# Reshaping a minibinder against an Actinoplanes kinase

A methionine on the target's surface lay ringed by side chains of the starting design, a helical minibinder of 64 residues. The target was a predicted kinase from Actinoplanes, possibly one domain of it.

Target sequence: MRRRLIITRGLPAAGKTTRALRWVAEDPERRARVGTDQIAAMLHPQVLLGDDNDYTMLYARREQLVVNAVIEALLRSGMDVVCDDTFLVPHYLETARDLAERCGADLVVWDMIDVDIEVCIARDEQRGRNGGRSIGEQTIRNKHRLYREHAPLATVGESH

Starting binder: MEELLKHRNNPSFQIMLEEVERLRRKGYSPDKVIVLLEWYFEEKGLSDREQELIEIVKEYVREQ

The predicted pose of the binder on its target:
Amino acid sequence: MRRRLIITRGLPAAGKTTRALRWVAEDPERRARVGTDQIAAMLHPQVLLGDDNDYTMLYARREQLVVNAVIEALLRSGMDVVCDDTFLVPHYLETARDLAERCGADLVVWDMIDVDIEVCIARDEQRGRNGGRSIGEQTIRNKHRLYREHAPLATVGESH
Amino acid sequence: MEELLKHRNNPSFQIMLEEVERLRRKGYSPDKVIVLLEWYFEEKGLSDREQELIEIVKEYVREQ
């Protein structure tokens, strides 16, 4: 039986992590979640909090290498995997597709881009008020605008 | 070409050039490469120095 690599697609605060956690809870012995934020925090907890980091791309590359290695190990051990992140930019979708192919797994996309942007913004603000991490309205609107402007590139470059 | 040599040892610059090559292998035109680079990097949030480097990379792509 071929394993599944599931990725989420959607704006920050769309409910991707909640969906991933529920899915794992249905069969925790055979299902795993790989949270990219958790891996980033493991690798660069203090540096990733600052905006003046001169090596942002280096840290992003290290994060992606570790995320991919973890996903591959879990798939090869016989688990189905969900990786929850925005997956709006074609680079990450293309990377996930290549990884699934190398592991003999099926790529599954949970597309949650249709969650209302105003709901996402409100949830994000609520997290900030409750002491959690807030991404910010401007950032969420920018991600949405770029996705809407360039979605044909994401579809054409990624559908095959 | 001289700008590429000045920054060739900067890790972020190397990663930017690797992404250009990856996008070219997928068959994207220079204009699409530039759009996809900007989108990828906006997702990551670039430092001031990395913002300078990406402009050099975009000019390199335009000249190809």
């Amino acid at each position: 039986m071929r394993r599944r690599l599931i990725i989420t697609r959607g704006l920050p605060a769309a409910g991707k992590t909640t969906r991933a956690l529920r899915w794992v809870a249905e069969d925790p012995e055979r299902r795993a979640r790989v949270g990219t934020d958790q891996i980033a925090a493991m690798l660069h907890p203090q540096v990733l909090l600052g905006d003046d980091n001169d090596y942002t791309m280096l840290y992003a590359r290290r994060e992606q290498l570790v995320v991919n290695a973890v996903i591959e190990a879990l798939l090869r051990s016989g688990m189905d995997v969900v990786c929850d992140d925005t997956f709006l930019v074609p680079h990450y979708l293309e990377t996930a597709r290549d990884l699934a192919e190398r592991c003999g797994a099926d790529l599954v996309v949970w597309d949650m881009i249709d969650v209302d942007i105003e709901v996402c913004i409100a949830r994000d603000e609520q997290r900030g008020r409750n002491g959690g991490r807030s991404i910010g309205e401007q950032t969420i609107r920018n991600k949405h605008r770029l996705y809407r402007e360039h979605a044909p590139l994401a579809t054409v470059g990624e559908s095959h | 070409m001289e700008e590429l040599l000045k920054h060739r040892n900067n890790p972020s610059f190397q990663i930017m050039l690797e992404e250009v090559e990856r996008l070219r292998r997928k068959g994207y035109s220079p204009d699409k490469v530039i759009v996809l680079l900007e989108w990828y990097f906006e997702e990551k949030g670039l430092s001031d120095r990395e913002q300078e480097l990406i402009e050099i990379v975009k000019e390199y792509v335009r000249e190809q």

The binder's second and third helices covered a site stretching from that methionine, M57, past H91 to L153 on the target. Each mutant changed one binder residue of the running best, initially the starting design, and was compared with it. All structures and effects came from calculation, not from experiment.

## Mutant 1: W39A

Binder W39, in helix 3, nestled among target L88, V89, P90, L146, Y147 and H150. Cutting it back to alanine was predicted to be deleterious. A39 reached only target H150, probably leaving empty a largely hydrophobic pocket that the indole had filled.

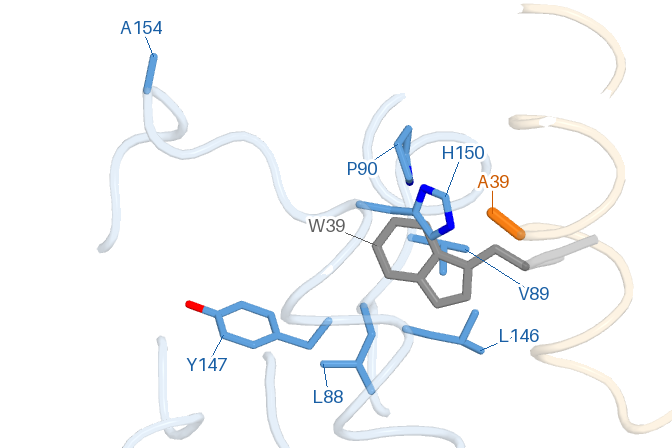
W39A beside target L88, V89, P90, L146, Y147 and H150, with the old side chain gray, the new one orange and target residues blue. Each close-up shows one of several predicted models, with close polar atoms joined by dashes; the description keeps to bonds found in a majority of the models.

## Mutant 2: P11V

Valine replaced binder P11, which rested on target Y55 from helix 2. Predicted affinity held steady. V11 touched target L58 as well as Y55, but losses elsewhere may have offset the added packing.

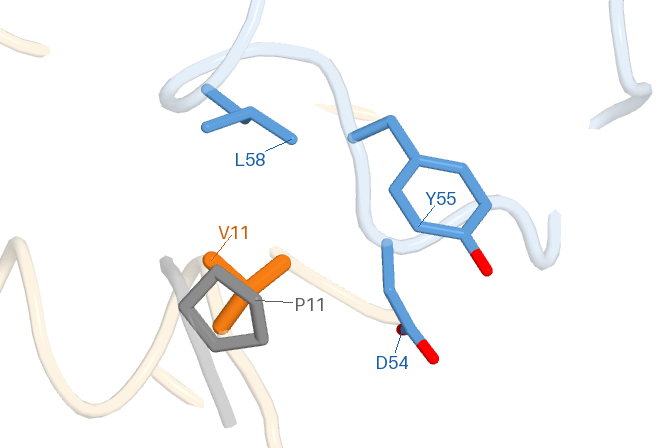
P11V with target D54, Y55 and L58.

## Mutant 3: E19Q

In helix 2, binder E19 lay against target H91 and hydrogen-bonded to it. The calculation disfavored glutamine. Q19 only grazed the histidine, suggesting that a neutral amide was a poor substitute for the similarly sized, charged carboxylate.

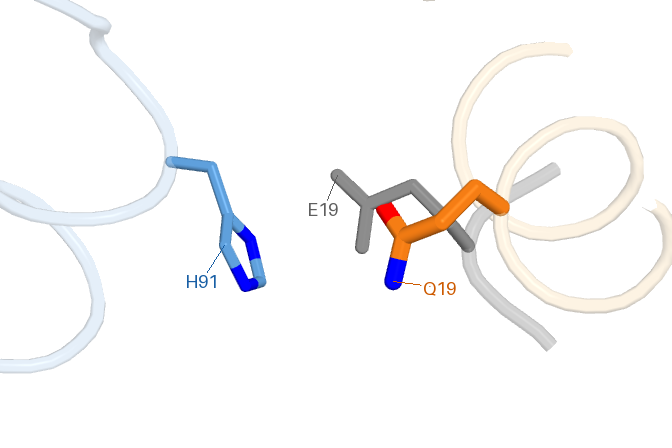
E19Q next to target H91.

## Mutant 4: L36W

Binder L36, in helix 3, sat against target P90 and L153. With tryptophan there, predicted affinity fell. W36 met target H91 instead, and binder E19 lost its hold on that histidine. The large ring probably did not fit the leucine's space.

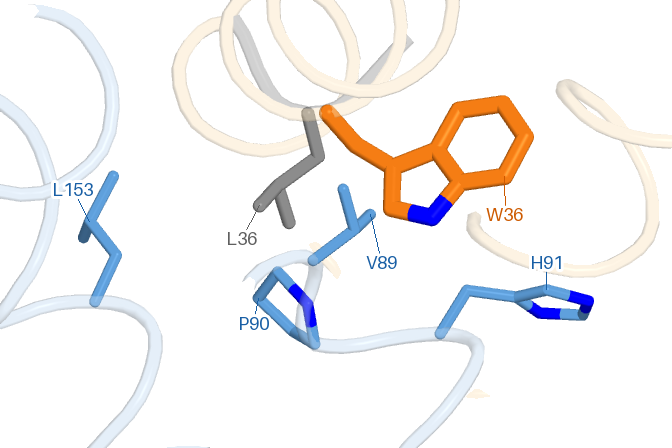
L36W among target V89, P90, H91 and L153.

## Mutant 5: K32I

Binder K32 leaned on target L153 from helix 3. Isoleucine was predicted to be neutral. It kept the contact, which the hydrocarbon stretch of lysine apparently supplied just as well.

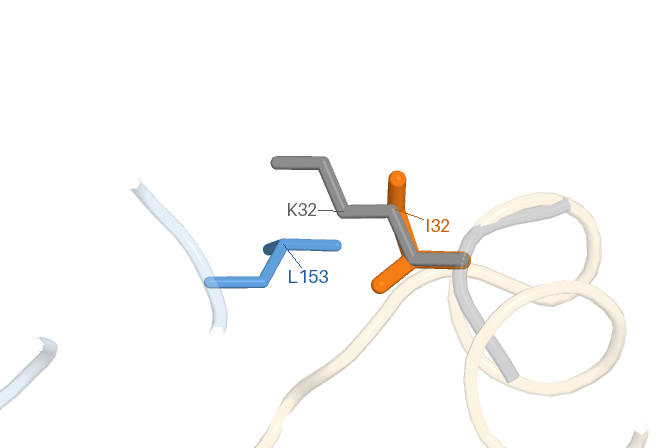
K32I beside target L153.

## Mutant 6: I15Y

Tyrosine took the place of binder I15, a helix 2 residue touching target M57 and R61. The calculation showed no real preference. Y15 kept both partners, so the position seemed to have room for an aromatic ring.

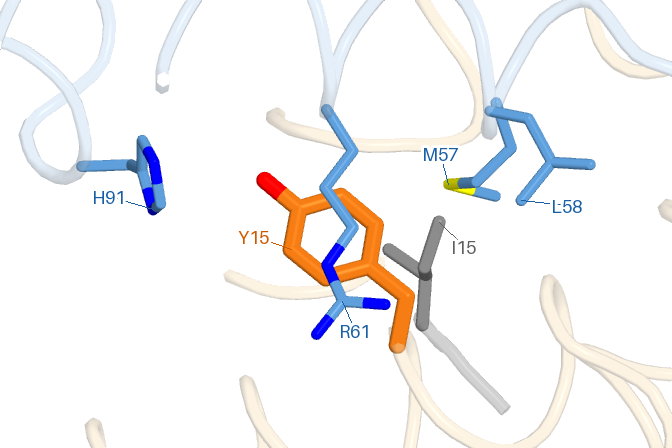
I15Y with target M57, L58, R61 and H91.

## Mutant 7: S12A

Binder S12, also in helix 2, abutted target M57. Changing it to alanine left predicted affinity about the same. A12 still met the methionine, implying that the hydroxyl added little.

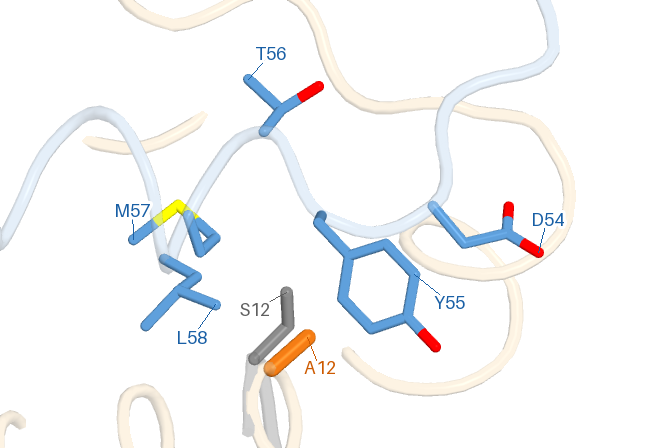
S12A alongside target residues D54 through L58.

## Mutant 8: L36K

Lysine was substituted for binder L36, the neighbor of target P90 and L153. The mutation was predicted to be strongly deleterious. The binder could not be placed reliably, leaving no contacts to interpret. A plausible cause was the cost of pulling a charge out of water into a nonpolar patch.

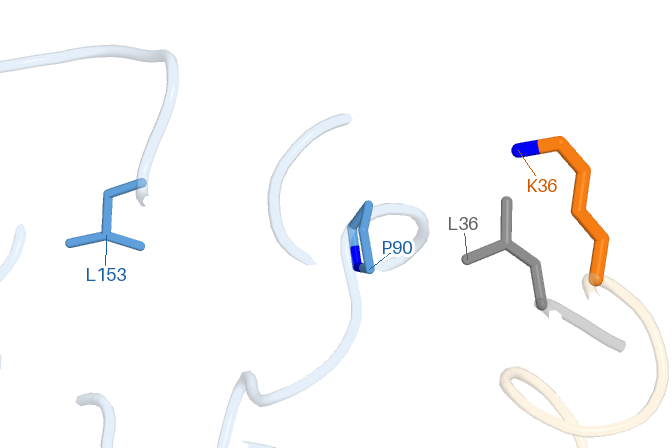
The site of L36K, with target P90 and L153.

## Mutant 9: F41V

Binder F41, in helix 3, pressed its ring against target M57. With valine, predicted affinity rose, and this mutant became the running best.

V41 still touched the methionine. Binder S12 gained a hydrogen bond to the backbone of target M57, while binder E43 gained hydrogen bonds to target T86 and, through its own backbone, K143. Some contacts disappeared, including the bond from binder Y28 to target E94. Removing bulk may have let the helices settle into a better fit.

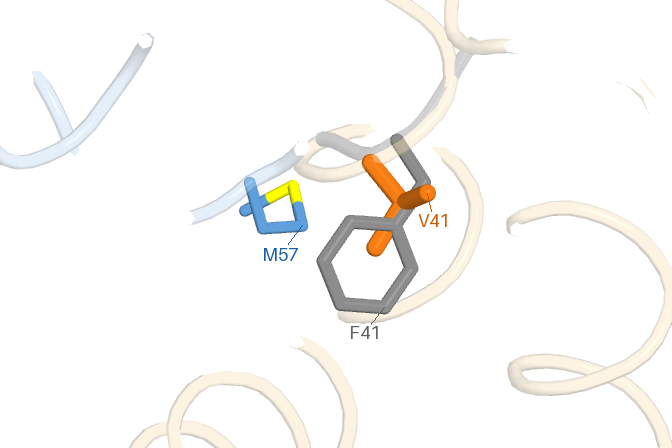
F41V beside target M57.

## Mutant 10: K32E

In the design now carrying F41V, binder K32 only brushed target L153. Reversing its charge with glutamate was predicted to be neutral. E32 rested against the leucine. Together with the isoleucine result, this suggested that charge mattered little here.

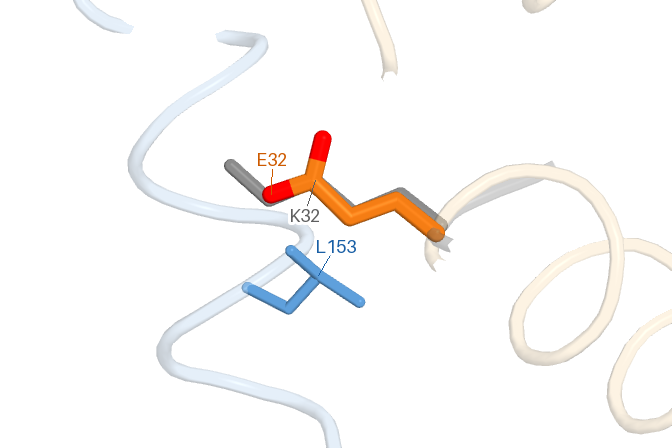
K32E next to target L153.

## Mutant 11: E42R

Binder E42, in helix 3, made only glancing contact with target L146. Arginine was favored by the calculation, and E42R joined F41V in the running best. R42 had no consistent partner on the target, and nothing was gained elsewhere, so the contacts did not explain the improvement.

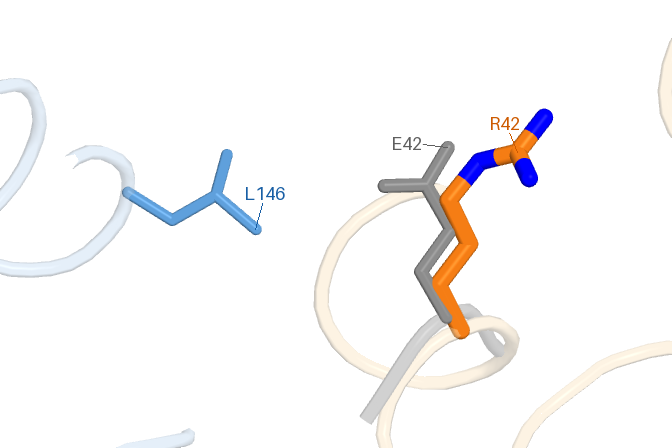
E42R with target L146.

## Mutant 12: V35Q

Binder V35 lay against target H150 from helix 3. Predicted affinity dropped when it became glutamine. Q35 still reached the histidine, but the neighboring binder L36 lost target P90. A compact, nonpolar side chain probably suited this spot better than a flexible, polar one.

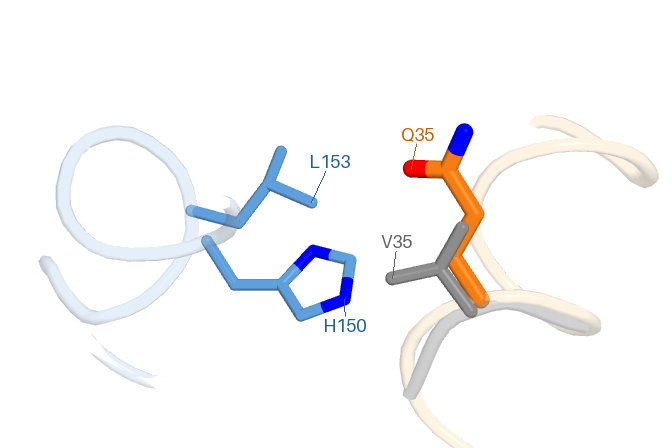
V35Q beside target H150 and L153.

## Mutant 13: V35G

Glycine removed the side chain with which binder V35 met target H150. The calculation strongly disfavored this mutant. G35 made no lasting contact with the target. Beyond the lost packing, glycine's flexibility may have weakened the helix carrying binder L36 and W39.

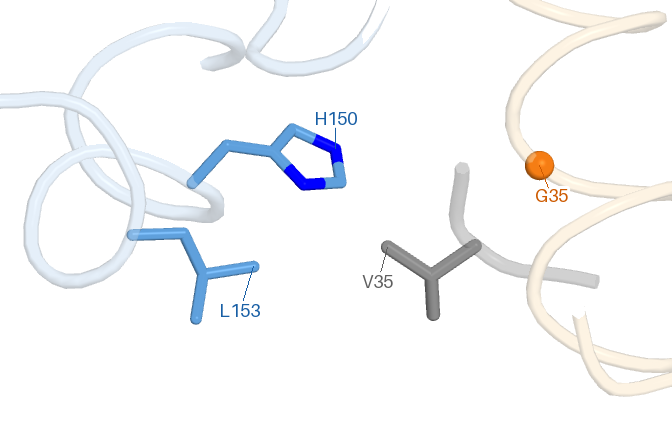
V35G with target H150 and L153.

## Mutant 14: R49Q

Binder R49, in helix 4, had no regular contact with the target. Glutamine left predicted affinity essentially unchanged. Q49 just skimmed target D54, and the position was probably too peripheral to matter much.

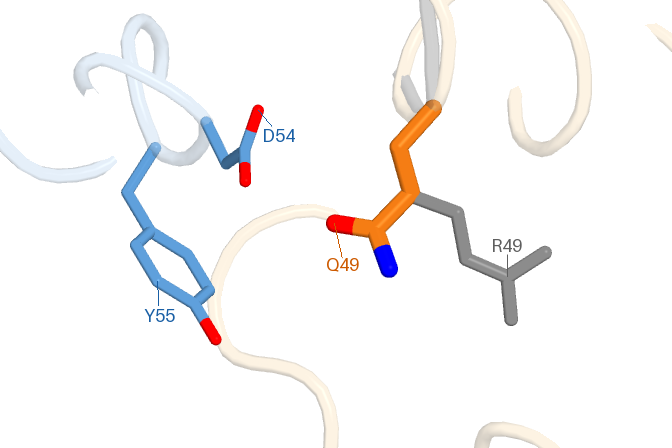
R49Q near target D54 and Y55.

## Mutant 15: V41A

Binder V41, touching target M57, was trimmed further to alanine. This was predicted to be neutral, and the running best kept valine. A41 still reached the methionine, which suggested that the earlier gain came from removing the phenyl ring rather than from valine's particular shape.

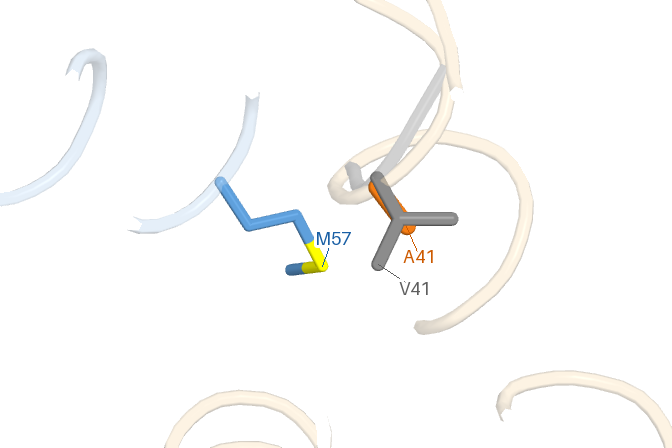
V41A next to target M57.

## Mutant 16: I15Q

Glutamine replaced binder I15 against target M57 and R61. The mutation was predicted to be deleterious. Q15 retained both partners, so contacts alone did not account for the result. Since tyrosine had been tolerated, the likely need was for nonpolar surface against the methionine and the arginine's carbon chain.

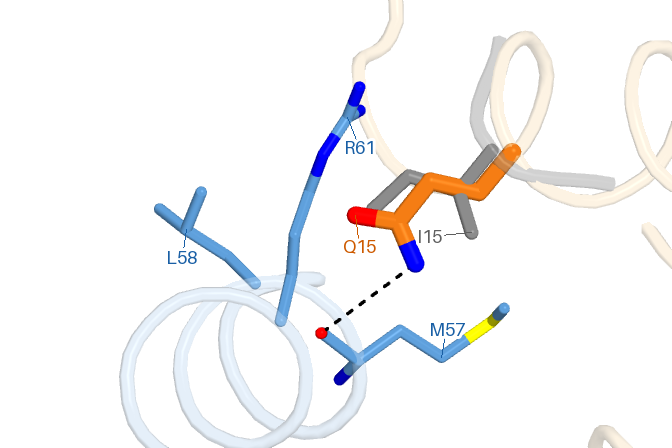
I15Q among target M57, L58 and R61.

## Mutant 17: E19Q

Binder E19, still hydrogen-bonded to target H91, was changed to glutamine again, now alongside F41V and E42R. Predicted affinity fell sharply. This time Q19 kept both the hydrogen bond and the packing with the histidine. The missing negative charge, common to both glutamine mutants, was therefore a likelier cause than a broken bond.

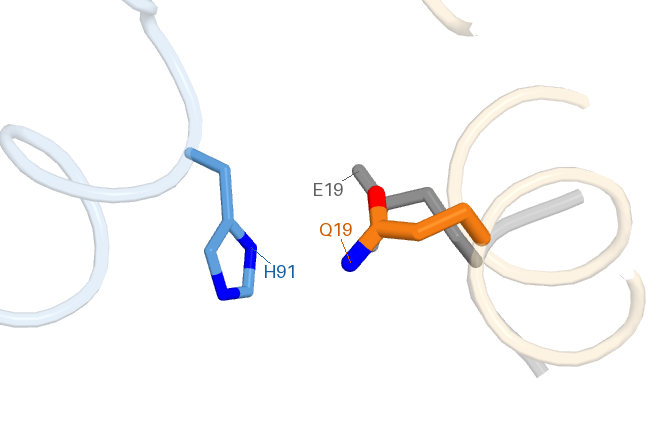
E19Q beside target H91.

## Mutant 18: E19A

Alanine stripped binder E19 of the carboxylate that bonded to target H91. The calculation heavily disfavored the change. No dependable model of the complex emerged, consistent with the glutamate helping to anchor helix 2.

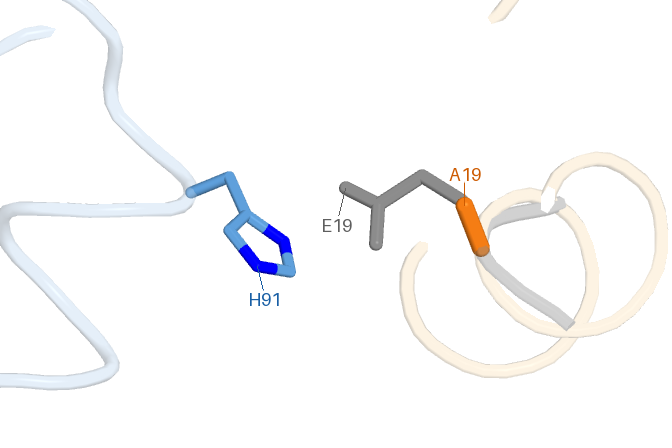
E19A laid onto the earlier design's pose, with target H91.

## The final design and what the target wanted

The best design overall was mutant 11, carrying F41V and E42R. The calculation strongly favored it over the start, and its interface was predicted with confidence.

Final binder: MEELLKHRNNPSFQIMLEEVERLRRKGYSPDKVIVLLEWYVREKGLSDREQELIEIVKEYVREQ

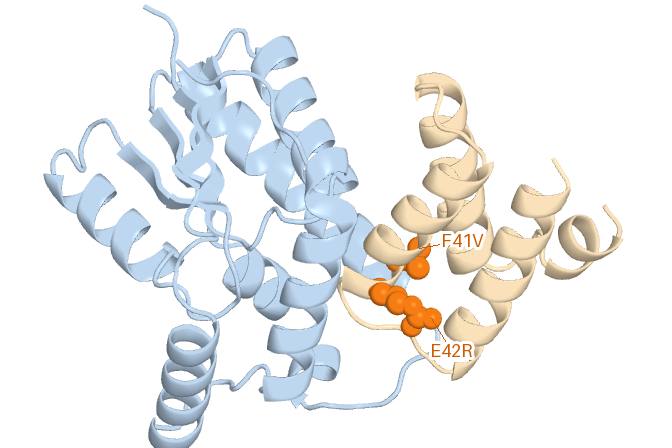
The whole final complex, with the target pale blue, the binder pale orange and the side chains from F41V and E42R as orange spheres.

The predictions favored a hydrophobic face on binder helix 3: tryptophan at 39 in the pocket around target P90 and Y147, leucine at 36 against target P90 and L153, and valine at 35 against target H150. On binder helix 2, they favored glutamate at 19 facing target H91, and isoleucine or tyrosine at 15 over target M57 and R61.

At binder position 41, beside target M57, a small side chain such as valine or alanine was preferred. Arginine was favored over glutamate at binder position 42, for unclear reasons. Binder positions 11, 12, 32 and 49 tolerated the substitutions tried.

The binder changes to avoid, according to the predictions, were shrinking W39 to alanine, removing the charge of E19, putting a large ring or a lysine at 36, using glutamine at 15 or 35, and placing glycine at 35.